Substitutions in a nanobody against a GIY-YIG nuclease family protein

The target is a GIY-YIG nuclease family protein from Boletales: MSSPVPYATALTPVQVPLGHFPIEVVQFWRGERAPGQPFPPHWAIFVRTAGSLGNYYHVLGNVDTFRVAIERNFQQTNGGAWRGTHTVGYVAPHHLAALESALYHVPVVRYDPSWNTQRWVHEAIRTLRSLNFFIHPEVTTARLQTQMACLLEAWENGEI

The starting nanobody, numbered sequentially, is: QVQLQESGGGLEQAGDSLRLSCAASGLTVDTYDMGWFRQAPGKEREFVAYISVILNRNYYTNSVKGRFTISRDNAKNTVYLQMNSLKPEDTAVYYCARLREAMESTSAEDYDYWGQGTQVTVSS

All structures and binding effects described here are computed predictions, not measurements.

1. The first mutant has glutamate in place of the nanobody's Asp110, a CDR3 residue that grazes target Asn62. The modelled interaction gets stronger, and this becomes the parent sequence. Glu110 also only grazes Asn62, so the contacts do not explain the gain.

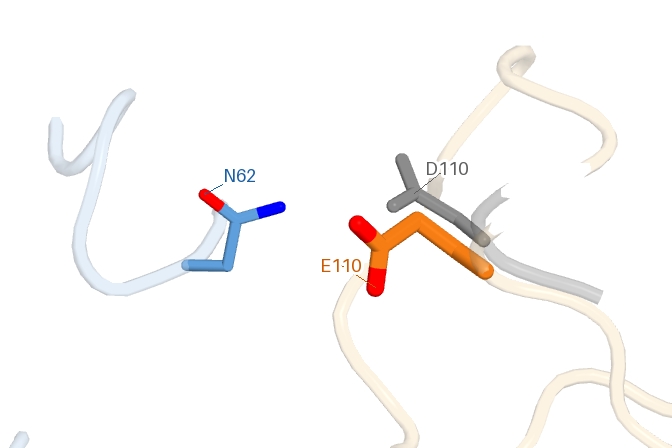
Glutamate in place of Asp110 beside target Asn62, with the old side chain gray, the new one orange and target residues blue. Each close-up shows one of several predicted models, with close polar atoms joined by dashes; some don't hold up in repeat predictions, and the text doesn't count them.

2. Arginine replaces Val53 in CDR2, which rests on target Ala81, and phenylalanine replaces Met103 in CDR3, which rests on target Asn62. The mutant scores above the parent sequence and succeeds it. Arg53 keeps the Ala81 contact and hydrogen-bonds to the target's Trp29 backbone, while Phe103 lies against target Arg30 and His42. Either the added bond or the flat aromatic surface could be responsible.

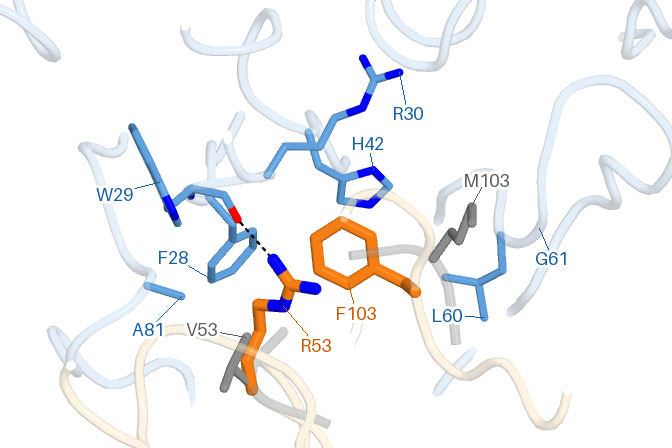
Arginine in place of Val53 and phenylalanine in place of Met103, with target Trp29, Arg30, His42 and Ala81.

3. Leucine takes the place of Tyr32 in CDR1, which hydrogen-bonds to target Trp29 and lies against it and Gly31. Lysine replaces Ile54, which touches target Phe28. The pair is predicted to diminish binding sharply and is dropped. No reliable binding arrangement emerges. Losing the tyrosine's ring and hydroxyl may be costly, as may putting a charge against a hydrophobic residue.

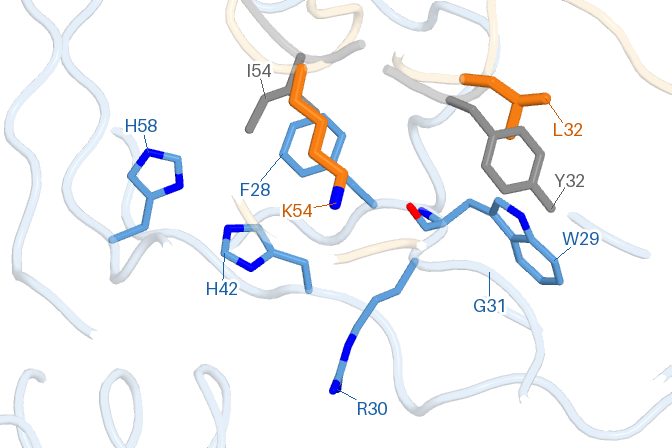
Leucine in place of Tyr32 and lysine in place of Ile54, laid onto the parent's pose near target Phe28, Trp29 and Gly31.

4. This mutant has aspartate in place of Ser52, which makes no steady contact; isoleucine in place of Leu55, which sits against target Tyr56, Glu71 and Phe74; and serine in place of Glu104, which lies near target Glu71. The modelled interaction gets stronger, and all three are carried forward. Ile55 keeps the same neighbours, and both Ser104 and Phe103 now touch target Leu60. Removing Glu104 may ease repulsion, although Asp52 brings its own negative charge near Glu71.

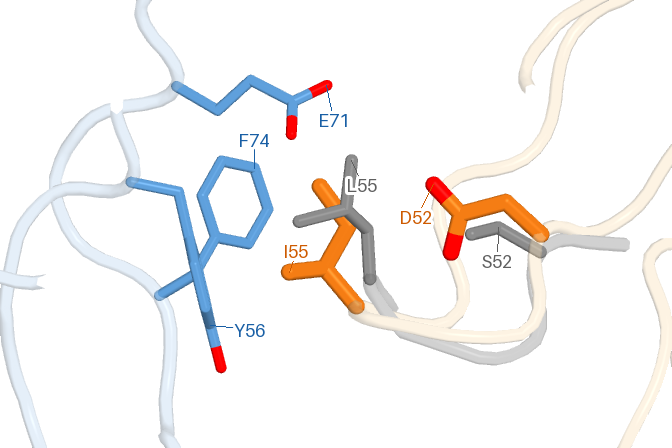
Isoleucine in place of Leu55 and aspartate in place of Ser52, with target Tyr56, Glu71 and Phe74.

5. Valine returns in place of Arg53, which bonds to the target's Trp29 backbone, and leucine in place of Ile55, beside target Tyr56, Glu71 and Phe74. Proline replaces Ala102, which touches target Asn62. The mutant scores far below the parent sequence, which stays. The Trp29 bond disappears, Pro102 meets target Arg30, and the nanobody's Glu101 loses a backbone hydrogen bond to Arg30. Proline may distort CDR3, but the two reversions could also contribute.

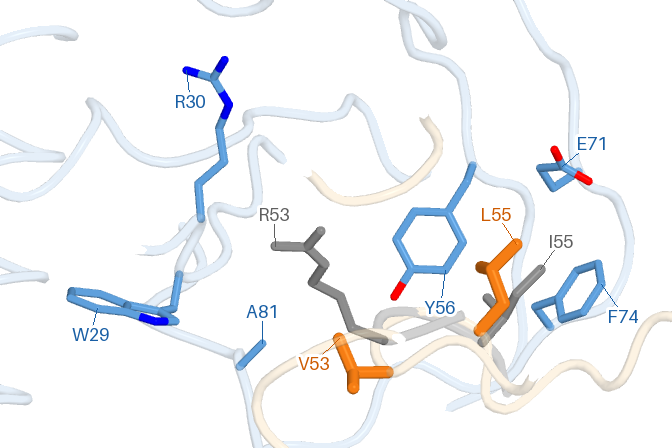
Valine in place of Arg53 and leucine in place of Ile55, with target Trp29, Tyr56, Glu71, Phe74 and Ala81.

6. Tryptophan replaces Tyr32, the partner of target Trp29 and Gly31, and isoleucine replaces Phe103, which lies against target Arg30, His42 and Leu60. The modelled interaction gets weaker, and neither is kept. Trp32 touches only Gly31. Ile103 retains a backbone hydrogen bond with target Gly61 but loses Arg30. The original rings probably fit the Trp29–Arg30 stretch better.

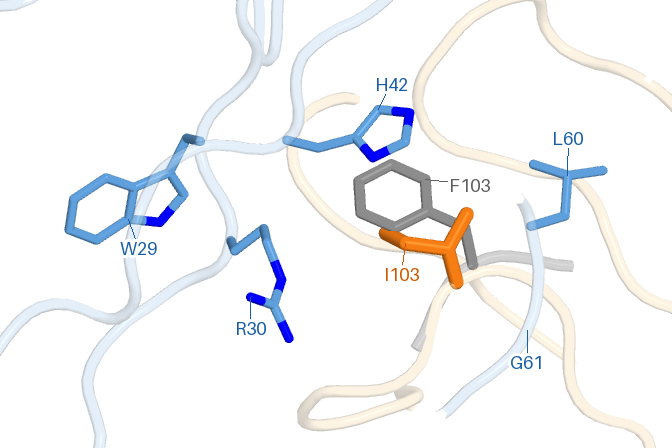
Isoleucine in place of Phe103, with target Arg30, His42, Leu60 and Gly61.

7. Glycine replaces Glu101, which contacts target Arg30 and Phe39, and aspartate returns in place of Glu110, which now hydrogen-bonds to target Asn62. Together they are predicted to boost binding, giving a new parent sequence. Gly101 gives up side-chain packing but adds a backbone-to-backbone hydrogen bond with Arg30, and Asp110 keeps the Asn62 bond. Since glutamate was favored at 110 earlier, a more pliable loop at 101 is a plausible explanation, though it is not tested alone.

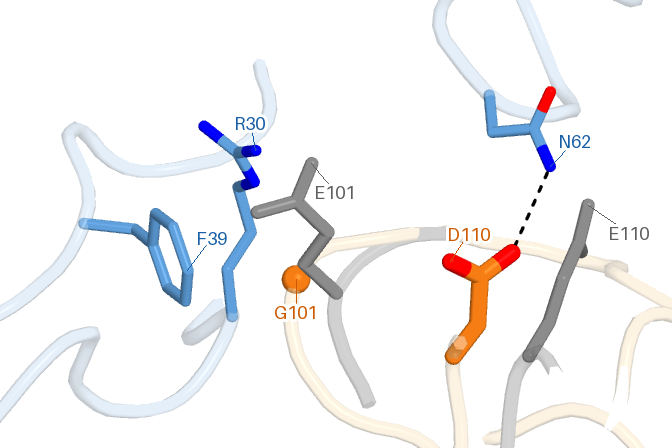
Glycine in place of Glu101 and aspartate in place of Glu110, with target Arg30, Phe39 and Asn62.

8. The only substitution is leucine in place of Ile55, which sits against target Tyr56, Glu71 and Phe74. This mutant scores below the parent sequence, so isoleucine stays. Leucine touches the same residues, but the nanobody's Phe103 loses contact with target Phe28. The side chains are isomers, which suggests that branching next to the backbone suits this patch.

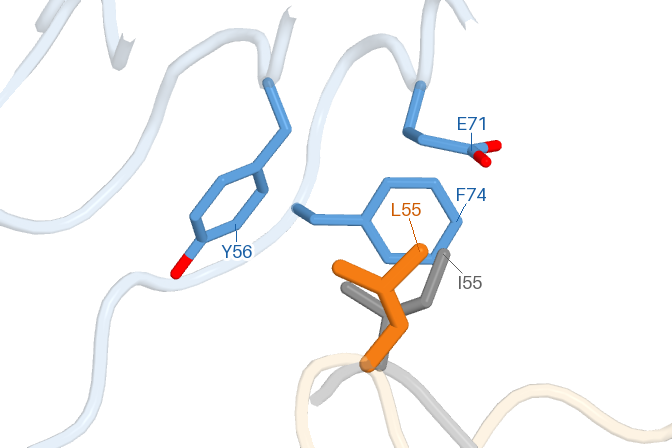
Leucine in place of Ile55, with target Tyr56, Glu71 and Phe74.

9. In CDR3, alanine replaces Leu99, which has no steady target contact, and glycine replaces Arg100, which touches target Phe39 and hydrogen-bonds to the target's Glu32 backbone. The modelled interaction gets stronger, and the mutant becomes the parent sequence. Ala99 also makes no steady contact, and Gly100 merely brushes target Arg30. Direct contacts do not explain the gain; less bulk may let the loop settle more easily.

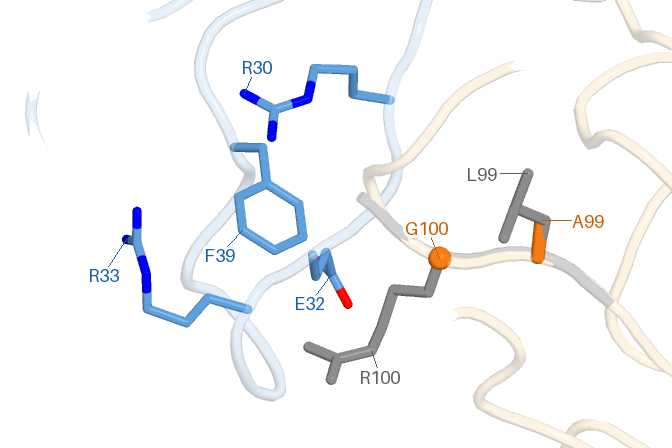
Alanine in place of Leu99 and glycine in place of Arg100, with target Arg30, Glu32 and Phe39.

10. Asparagine takes the place of Arg57 in CDR2, which forms a salt bridge with target Glu71 despite lying near target Arg67. Alanine replaces Gly100, which brushes target Arg30. Predicted binding is greatly diminished, and both are discarded. The nanobody shifts on the target, leaving Asn57 grazing Arg30 and Ala100 without steady contact. The lost salt bridge is a likely cause, though a stiffer CDR3 may contribute.

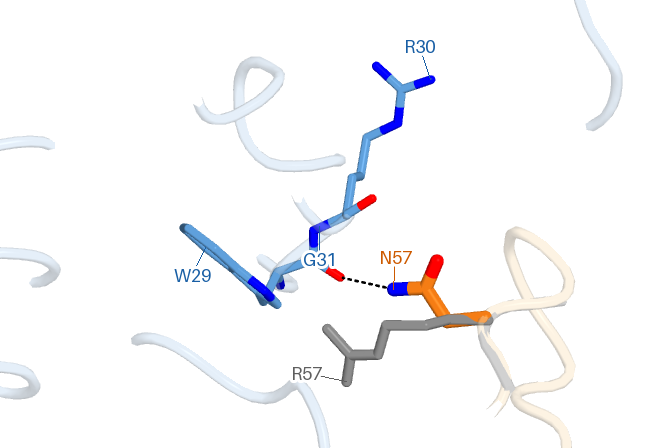
Asparagine in place of Arg57 near target Trp29, Arg30 and Gly31, with the parent laid onto the new pose.

11. Methionine replaces Ile55, beside target Tyr56, Glu71 and Phe74, and glycine replaces Phe103, which lies against target Arg30 and His42 and bonds to the Gly61 backbone. The modelled interaction gets much weaker, leaving the parent sequence unchanged. Met55 keeps the same neighbours, but Gly103 only skims target Leu60 and Gly61, and the nanobody's residues 101, 102 and 104 each lose a contact. This suggests that the ring helps seat the whole loop, although methionine may share the blame.

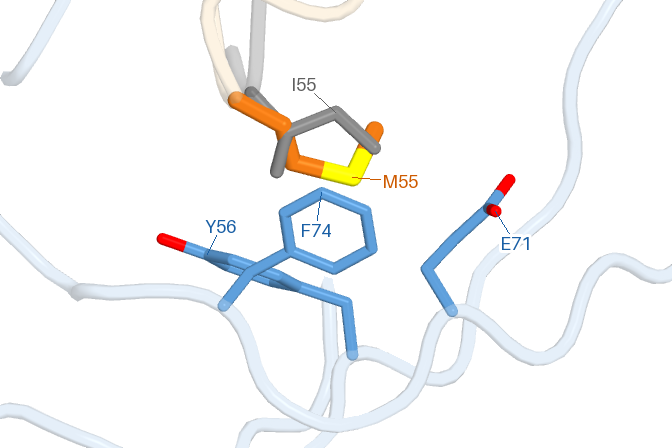
Methionine in place of Ile55, with target Tyr56, Glu71 and Phe74.

12. Here tyrosine stands in place of Phe103, against target Arg30 and His42, and glutamine in place of Asp110, which hydrogen-bonds to target Asn62. The mutant scores far below the parent sequence and is set aside. Tyr103 keeps the ring's contacts and adds a hydrogen bond to the target's Trp29 backbone, while Gln110 scarcely reaches Asn62. The new bond may not repay burying a hydroxyl, or position 110 may need an acidic group.

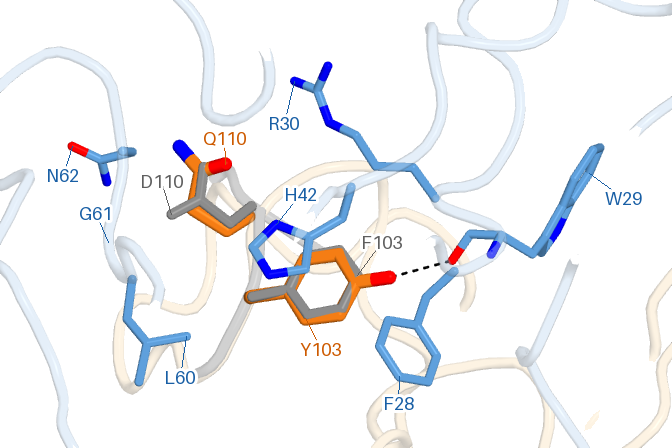
Tyrosine in place of Phe103 and glutamine in place of Asp110, with target Trp29, Arg30, His42 and Asn62.

13. Tyrosine replaces Thr31 in CDR1, which rests on target Gly80, and arginine returns in place of Gly100, near target Arg30. These substitutions are predicted to diminish binding severely and are not kept. The complex has no dependable model, so crowding by either large side chain is only a possibility.

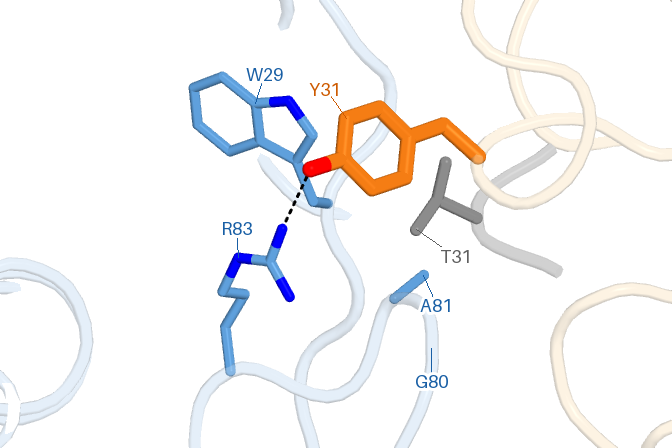
Tyrosine in place of Thr31, with target Trp29, Gly80, Ala81 and Arg83.

14. Asparagine replaces Gly101, whose backbone bonds to target Arg30, and glycine replaces Ser105, which grazes target Asn62. The mutant scores about level with the parent sequence, which is retained. Asn101 adds hydrogen bonds to Arg30 and lies against it and target Phe39, while Gly105 makes no steady contact and the nanobody's Asp110 loses its packing on Asn62. Gains and losses may cancel, but glycine does not appear essential at 101.

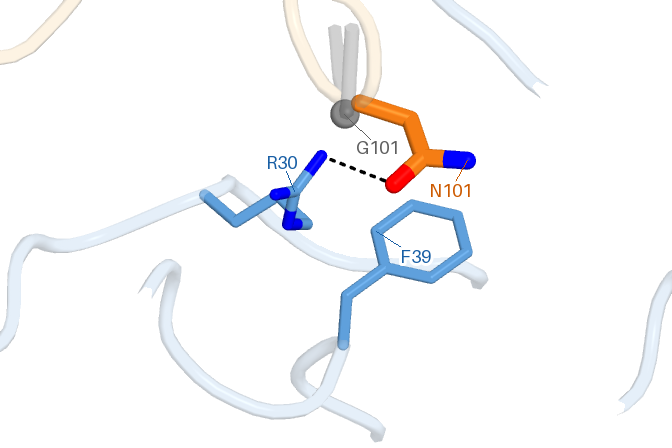
Asparagine in place of Gly101, with target Arg30 and Phe39.

15. Leucine again replaces Ile55, beside target Tyr56, Glu71 and Phe74, and arginine replaces Gly100, near target Arg30. The modelled interaction gets far weaker, and the parent sequence stands. No reliable pose is found. Leucine alone cost less in mutant 8, which casts suspicion on Arg100. Earlier parents tolerated that arginine, so its effect may depend on neighbours such as the nanobody's Ala99.

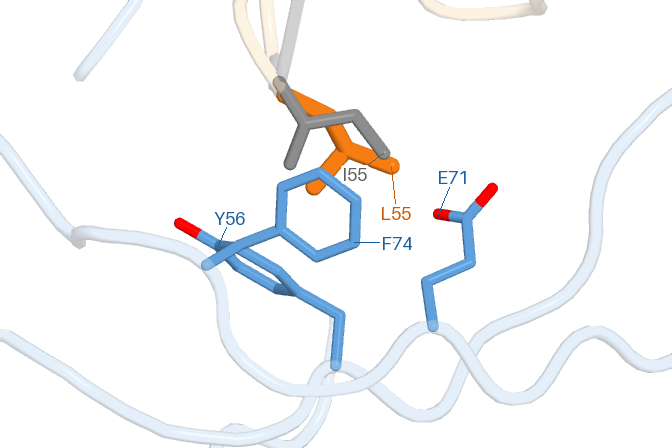
Leucine in place of Ile55, with target Tyr56, Glu71 and Phe74.

16. This mutant has arginine in place of the nanobody's Asp30, which touches target Gly80; aspartate in place of Tyr32, which bonds to target Trp29; and lysine in place of Arg57, which pairs with target Glu71. It scores far below the parent sequence and is dropped. With no trustworthy pose, the effects cannot be separated. Lysine keeps the positive charge, but the charge reversal at 30 or the lost ring at 32 could disrupt CDR1's fit.

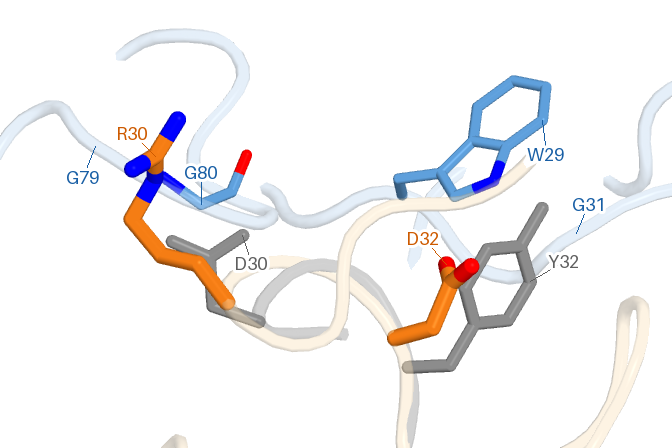
Arginine in place of Asp30 and aspartate in place of Tyr32, laid onto the parent's pose near target Trp29, Gly31 and Gly80.

17. Leucine replaces Arg53, which bonds to the target's Trp29 backbone and rests on Ala81, and glutamine replaces Arg57, the partner of target Glu71. Predicted binding falls steeply, and neither is kept. Again no convincing pose emerges, plausibly because leucine cannot make the side-chain hydrogen bond and glutamine cannot make the salt bridge.

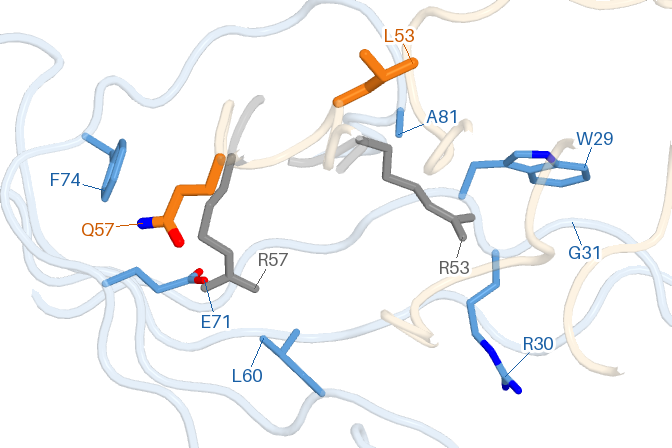
Leucine in place of Arg53 and glutamine in place of Arg57, laid onto the parent's pose near target Trp29, Glu71 and Ala81.

The best design is mutant 9, which has a confidently modelled interface and scores far above the starting nanobody. It carries Asp52, Arg53, Ile55, Ala99, Gly100, Gly101, Phe103 and Ser104, with Asp110 restored.

Its sequence is: QVQLQESGGGLEQAGDSLRLSCAASGLTVDTYDMGWFRQAPGKEREFVAYIDRIINRNYYTNSVKGRFTISRDNAKNTVYLQMNSLKPEDTAVYYCARAGGAFSSTSAEDYDYWGQGTQVTVSS

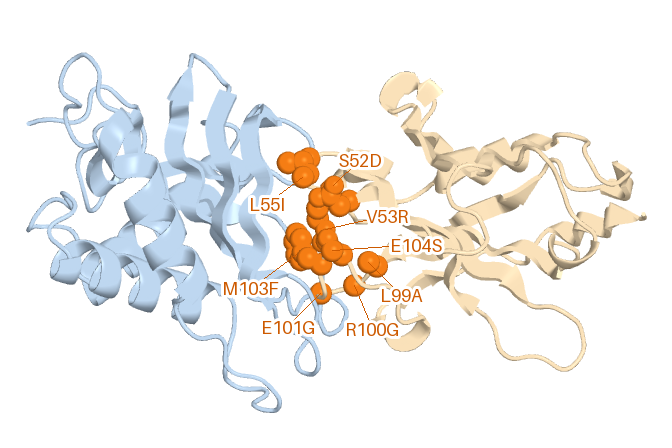
The final complex, with the target pale blue, the nanobody pale orange and side chains that differ from the start as orange spheres.

Against this target, the predictions favor a CDR1 with Tyr32 bonded to target Trp29, and the compact Asp30 and Thr31 on target Gly80. In CDR2, they favor Arg53 reaching the target's Trp29 backbone, hydrophobic Ile54 against target Phe28 and Tyr56, and Arg57 paired with target Glu71. Isoleucine is preferred to leucine at 55, against target Tyr56, Glu71 and Phe74.

In CDR3, the predictions favor small residues at 99 to 102, with backbone bonding from 101 to target Arg30. They also favor Phe103 against target Arg30 and His42, Ser104 on target Leu60, and an acidic residue at 110 beside target Asn62.

The predictions argue against replacing Tyr32, Phe103 or either CDR2 arginine, and against charge at 54, proline at 102, or bulk at 31 or 100. Most of these preferences rest on combined substitutions, so they are less certain than the one at 55.